An isoleucine on a loop of the target, a shikimate kinase from an unclassified Bacteroidota bacterium, touches side chains from both the first and third helices of our starting minibinder. All structures and outcomes here come from computer prediction, and none has been measured at the bench.

Target: MNDNIFLIGYMGSGKTTLGLKIANQLNRKFIDLDQEIENREGKSITEIFETIGEEGFRKIERKYLLKVLEEKESIIALGGGTPCFFDNMELINKNNCTVYLKVSAFIIQQRLEKEVENRPILNNMTAPEMMEFIQQQIGEREKYYLKSNIINDGNSLNELIKIIQIN

Starting binder: MREEIRELERILEEVLAALRAYIRTRSSSAAEAVAARLNRAMARVEEILEEIEENGDDEDDYAYLNRVRSSLEFIRLLVYK

The two are predicted to dock like this:
Amino acid sequence: MNDNIFLIGYMGSGKTTLGLKIANQLNRKFIDLDQEIENREGKSITEIFETIGEEGFRKIERKYLLKVLEEKESIIALGGGTPCFFDNMELINKNNCTVYLKVSAFIIQQRLEKEVENRPILNNMTAPEMMEFIQQQIGEREKYYLKSNIINDGNSLNELIKIIQIN
Amino acid sequence: MREEIRELERILEEVLAALRAYIRTRSSSAAEAVAARLNRAMARVEEILEEIEENGDDEDDYAYLNRVRSSLEFIRLLVYK
């Protein structure tokens, strides 16, 4: 039993921020899988996608997921798509705790608004278009996220940690 | 440089159109079109940035192209990561 806690959710759900806070409070190591991939590959996620496409990226992602599954007593943030490929969710759930950070599309859009405000292309999308996009992305992925042991919907940090420790 | 940026902006309109088509249809072919358009746009941005570095002339164009590069990277993360 590895006693790892995997954080799952769409971009903007707060996986890295909340993951760091949980790791600090529980005195555990924090790992961001996307950062691990970039460090090990010496390339950004976008460079990897450009070079070998999504299928190739998901194989590399799985390779490093398998490595982080060997960790113990760690808090691990996954990419938003990581749970949706291969048997990744089943594999993670076998010996680890999984937490879906459920955040409404509205809140995710608000968090991403600063990221899109001055970006060409994205600043031409209307707010309804961006909302629809986020809703569709979550809607297609949520069946995988909902396989998590814990679904966190609006709990405070302390409430979530209490729930994690009971499970 | 002006014509090269106008050409890039037409390519960026194609990225936006592909993204809108993906939002509308959610088909695998529309997703592939977004990836192809992102790759084409990024390649063109890199080419223009190399030309600016060789000639060293326009800070506003350099800043704009870096914002475009950043935006294309972010779209890929939104759609695929």

That isoleucine is I121. The binder's first helix also lies along target M125, E129 and F133, while its third helix passes R119, M11 and F49 and ends near D34. Each candidate is built from the current lead, initially the starting binder, and compared with it.

## Candidate 1: M42→V + L78→F

Predicted affinity decreases with M42→V + L78→F. Position 42, on the second helix, only grazes target E50 with either side chain. On the third helix, L78 rests against target M11, L122 and F133, and its backbone hydrogen-bonds to Q137. Phenylalanine reaches L112 and I134 but gives up L122 and that bond. The ring may fit poorly, though the two mutations are not tested separately.

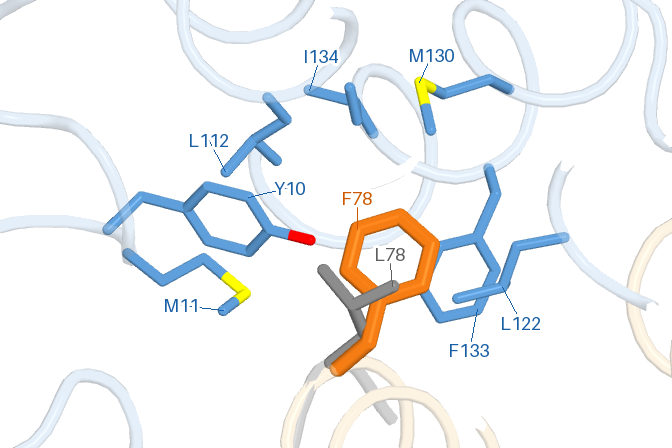
L78→F among target M11, L112, L122, F133 and I134, with the old side chain gray, the new one orange and the target's residues blue. Throughout, dashed lines are the polar contacts of just the one model drawn; only those that persist from model to model count as bonds in the text.

## Candidate 2: L77→R

L77→R makes predicted binding much weaker. The third-helix leucine sits against target I45 and T46, whereas arginine leaves both and touches M11. A long, charged side chain is probably ill suited to this largely nonpolar patch, and it finds no salt bridge in return.

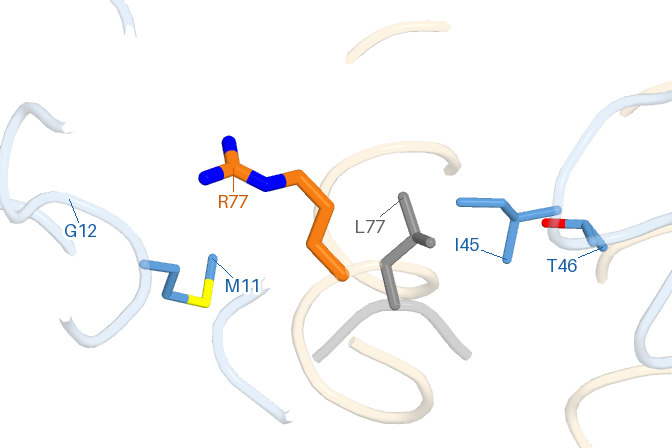
L77→R with target M11, G12, I45 and T46.

## Candidate 3: S71→F

The modelled interaction gets weaker with S71→F. This third-helix serine nestles against target R119 and P120 and hydrogen-bonds to the P120 backbone. Phenylalanine has no hydroxyl to offer and instead meets E115, V116, L122 and M130. The binder shifts, and its L12 and V15 lose target I121, suggesting that the ring is too bulky for the original fit.

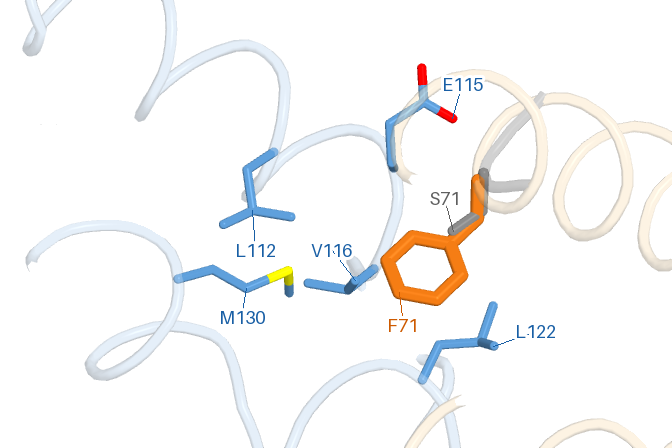
S71→F near target E115, V116, L122 and M130, with the old binder overlaid on the new pose.

## Candidate 4: L12→M + K81→N

Predicted affinity increases with L12→M + K81→N. On the first helix, methionine touches target I121 just as leucine does. At the binder's C-terminus, asparagine replaces lysine's salt bridge to target D34 with a hydrogen bond. Its backbone keeps the bond to G81 and adds bonds to G80 and R141. A shorter polar residue may seat the chain end better, but neither mutation can be credited alone. Both are carried forward in the current lead.

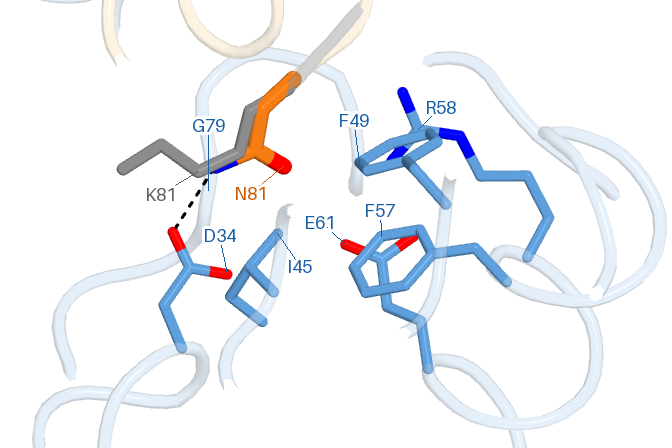
K81→N with target D34, I45, F49, R58 and G79.

## Candidate 5: Y80→F

Y80→F is predicted to stabilize the complex. Both rings, at the end of the third helix, lie against target F49, and both residues hydrogen-bond to R58 through the backbone. The contacts therefore do not explain the gain. One possibility is that tyrosine's hydroxyl is shielded from water without finding a partner. The current lead now includes F80.

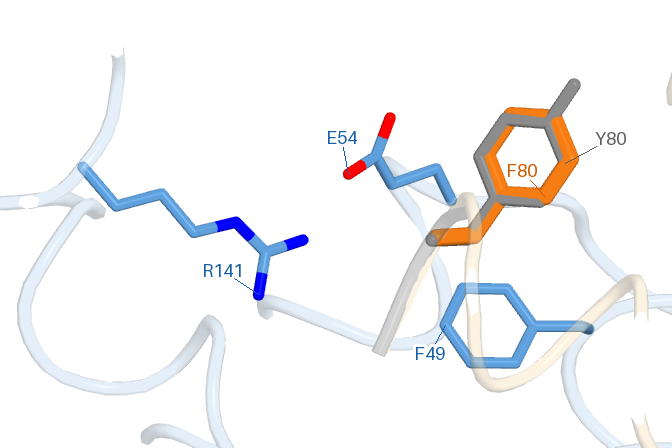
Y80→F with target F49, E54 and R141.

## Candidate 6: R67→F + S71→G

Together, R67→F + S71→G are predicted to be very harmful. Binder R67, on the third helix, leans on target P120, while its replacement moves to R119. Glycine at 71 loses the hydrogen bond to P120 and only brushes the loop, and the binder changes position. Glycine also tends to loosen helices, but either mutation could be responsible.

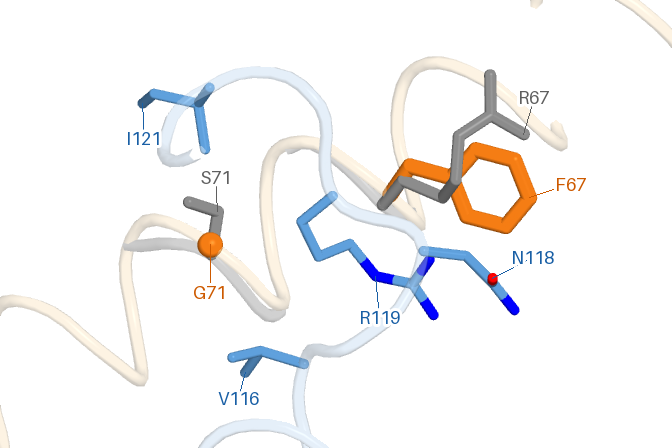
R67→F + S71→G near target V116, N118, R119 and I121, with the old binder overlaid on the new pose.

## Candidate 7: L78→A

Predicted affinity decreases sharply with L78→A. In the current lead, L78 fits among target M11, L122 and F133, with backbone hydrogen bonds to Y10 and Q137. Alanine loses those bonds and makes only faint contact. The binder shifts, and its R20 lets go of target N124. In this sequence, leucine's nonpolar bulk may help hold the binder in place.

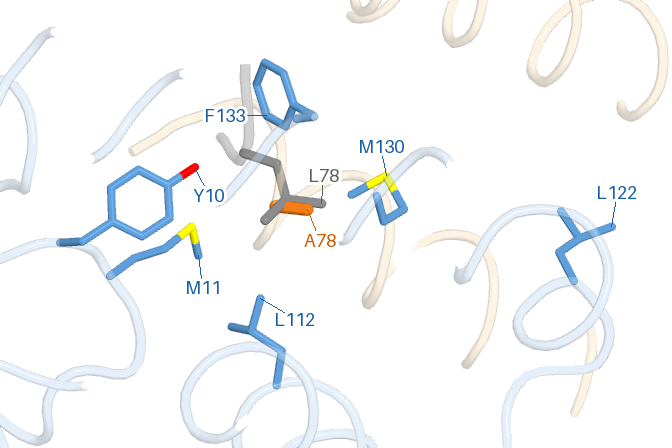
L78→A with target Y10, M11, L122, M130 and F133.

## Candidate 8: M12→N + L78→A

M12→N + L78→A leaves predicted binding about the same, and the current lead stays. N12 still touches target I121. This time A78 retains M11, F133 and the backbone bonds to Y10 and Q137, losing only L122. The contacts do not reveal why a change at 12 should offset the alanine, so leucine at 78 cannot be called indispensable.

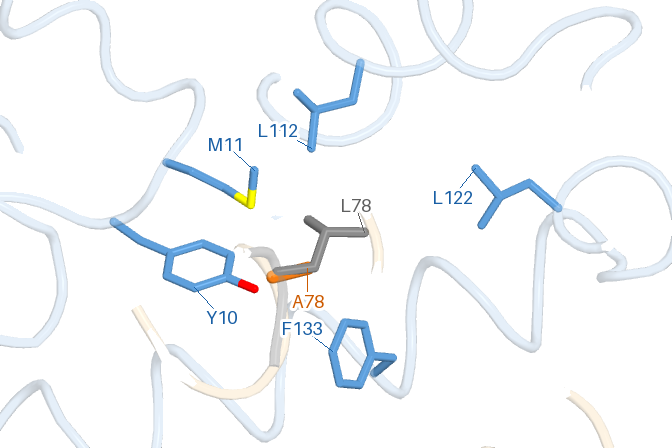
L78→A with target Y10, M11, L112, L122 and F133.

## Candidate 9: F74→L

F74→L is predicted to destabilize the complex severely. From the third helix, the phenylalanine ring spans target M11, E115, R119 and L122. Leucine keeps only L122 and adds L112, while binder I23 loses target E132 and Q136. Hydrophobicity alone seems insufficient here. A broad, flat ring can probably cover both the nonpolar residues and the carbon stems of the charged ones.

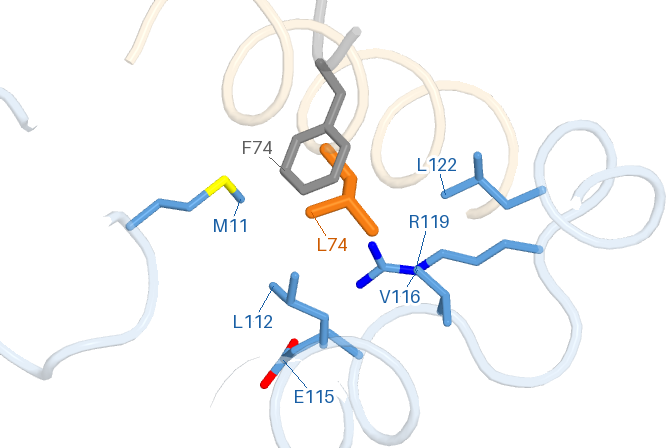
F74→L with target M11, L112, E115, R119 and L122.

## Candidate 10: L16→E

With L16→E, the modelled interaction gets far weaker. This first-helix leucine lies against target I121. Glutamate keeps that contact and even adds a hydrogen bond to N124, but binder I23 and R26 lose their bonds to target Q136 and Q137. The cost of placing a charge against isoleucine plausibly outweighs the new bond.

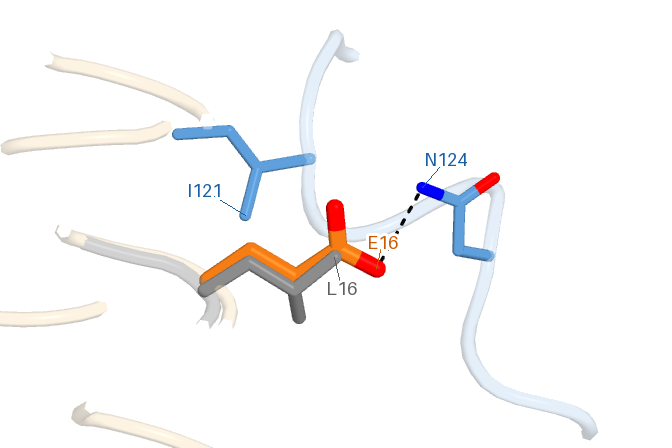
L16→E beside target I121 and N124, with the old binder overlaid on the new pose.

## Candidate 11: R76→M + L78→A

Predicted binding is much weaker for R76→M + L78→A. On the third helix, R76 lies along target T46, F49 and E50, forming a salt bridge with E50. Methionine retains only T46. A78 keeps F133 and the Q137 bond but loses Y10, M11 and L122. Both positions give up contacts, so this pair cannot tell us how the loss divides.

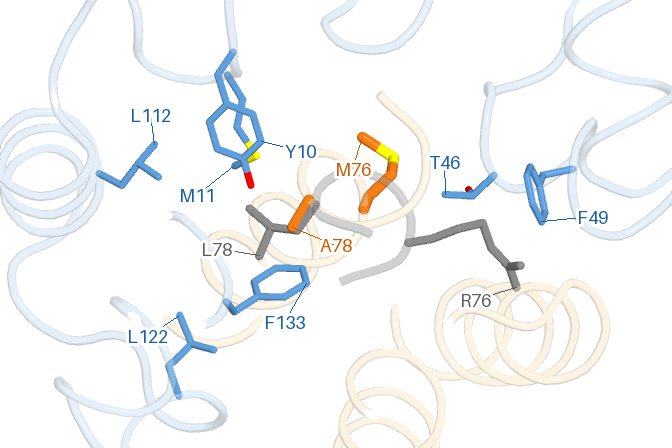
R76→M + L78→A with target M11, T46, F49, L122 and F133.

## Candidate 12: R76→M

On its own, R76→M is predicted to be very harmful. Methionine again touches only target T46, and neighboring binder L77 comes away from target I45 and T46. This mutation is thus enough for a large loss. Methionine is long and flexible but uncharged, which suggests that the pairing with E50 matters.

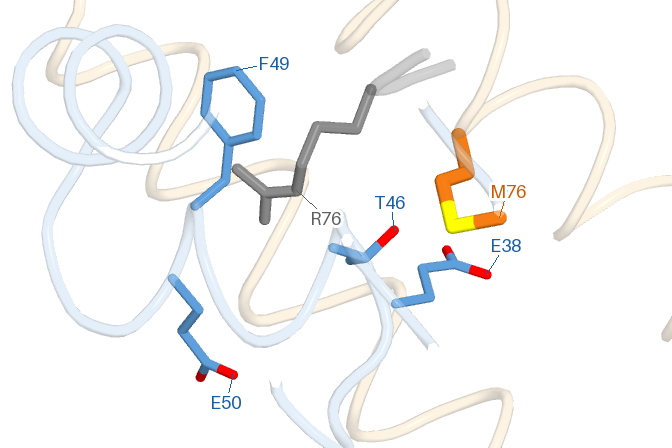
R76→M with target E38, T46, F49 and E50.

## Candidate 13: M12→N + V68→T

M12→N + V68→T is predicted to be harmless but brings no clear gain, so neither is kept. N12 stays on target I121. On the third helix, threonine only skims target P120, where valine makes fuller contact. The two side chains have similar shapes, which may explain the tolerance, and binder Y64 now touches P120.

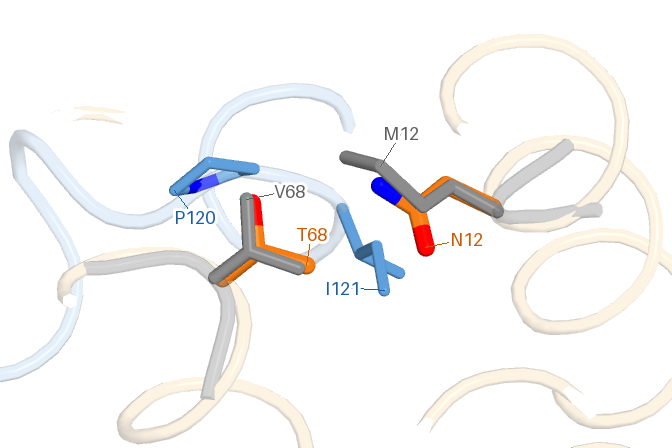
M12→N + V68→T beside target P120 and I121.

## Candidate 14: R20→M

Predicted affinity decreases with R20→M. This first-helix arginine forms a salt bridge with target E129 and a hydrogen bond to the N124 backbone. Methionine touches T126 and E129 but makes neither bond. The binder shifts, pulling its V15 and L16 off target I121, so the arginine's polar tip probably helps position the helix.

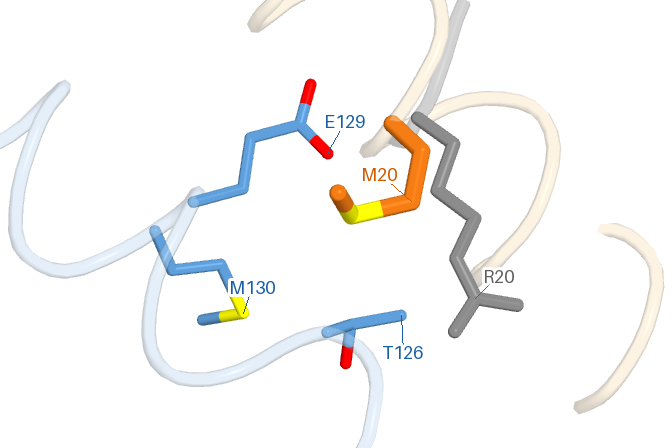
R20→M near target T126, E129 and M130, with the old binder overlaid on the new pose.

## Candidate 15: M12→N

M12→N alone leaves predicted affinity essentially unchanged, and methionine stays. Asparagine touches target I121, as leucine and methionine do. Position 12 therefore appears to accept a polar side chain, perhaps because it remains partly exposed to water.

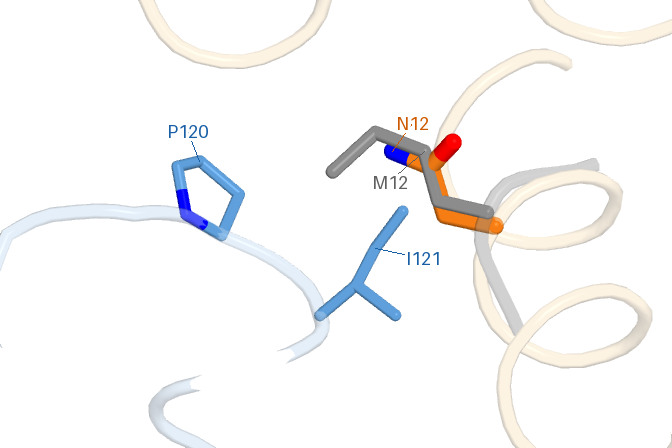
M12→N beside target P120 and I121.

## The resulting design

The best design overall is candidate 5, carrying L12→M + Y80→F + K81→N. Its predicted binding is far stronger than the starting binder's, and its interface is modelled with confidence.

Final binder: MREEIRELERIMEEVLAALRAYIRTRSSSAAEAVAARLNRAMARVEEILEEIEENGDDEDDYAYLNRVRSSLEFIRLLVFN

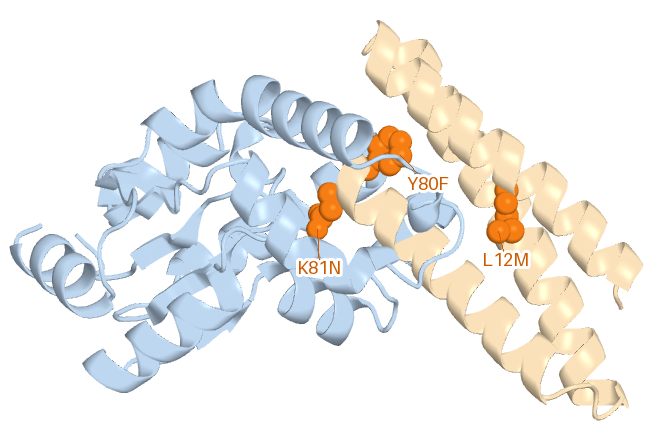
The whole final complex, with the target pale blue, the binder pale orange and the side chains that differ from the start as orange spheres.

The predictions favor a nonpolar center on the binder: an aromatic ring at 74 against target M11, R119 and L122, and leucines at 16 and 77 against I121 and I45. Leucine is also the safest choice at 78, although alanine is tolerated alongside N12. Around this center, they favor arginines at binder positions 20 and 76, paired with target E129 and E50, and a small serine at 71 bonded to the P120 backbone.

At the chain end, the predictions prefer phenylalanine to tyrosine at 80 and support asparagine at 81, though its benefit is seen only together with M12. Position 12 is permissive, and 68 accepts threonine in combination with N12. The changes to avoid are a charge at 16 or 77, a bulky ring at 71, a smaller aliphatic side chain at 74, and the loss of either arginine's salt bridge.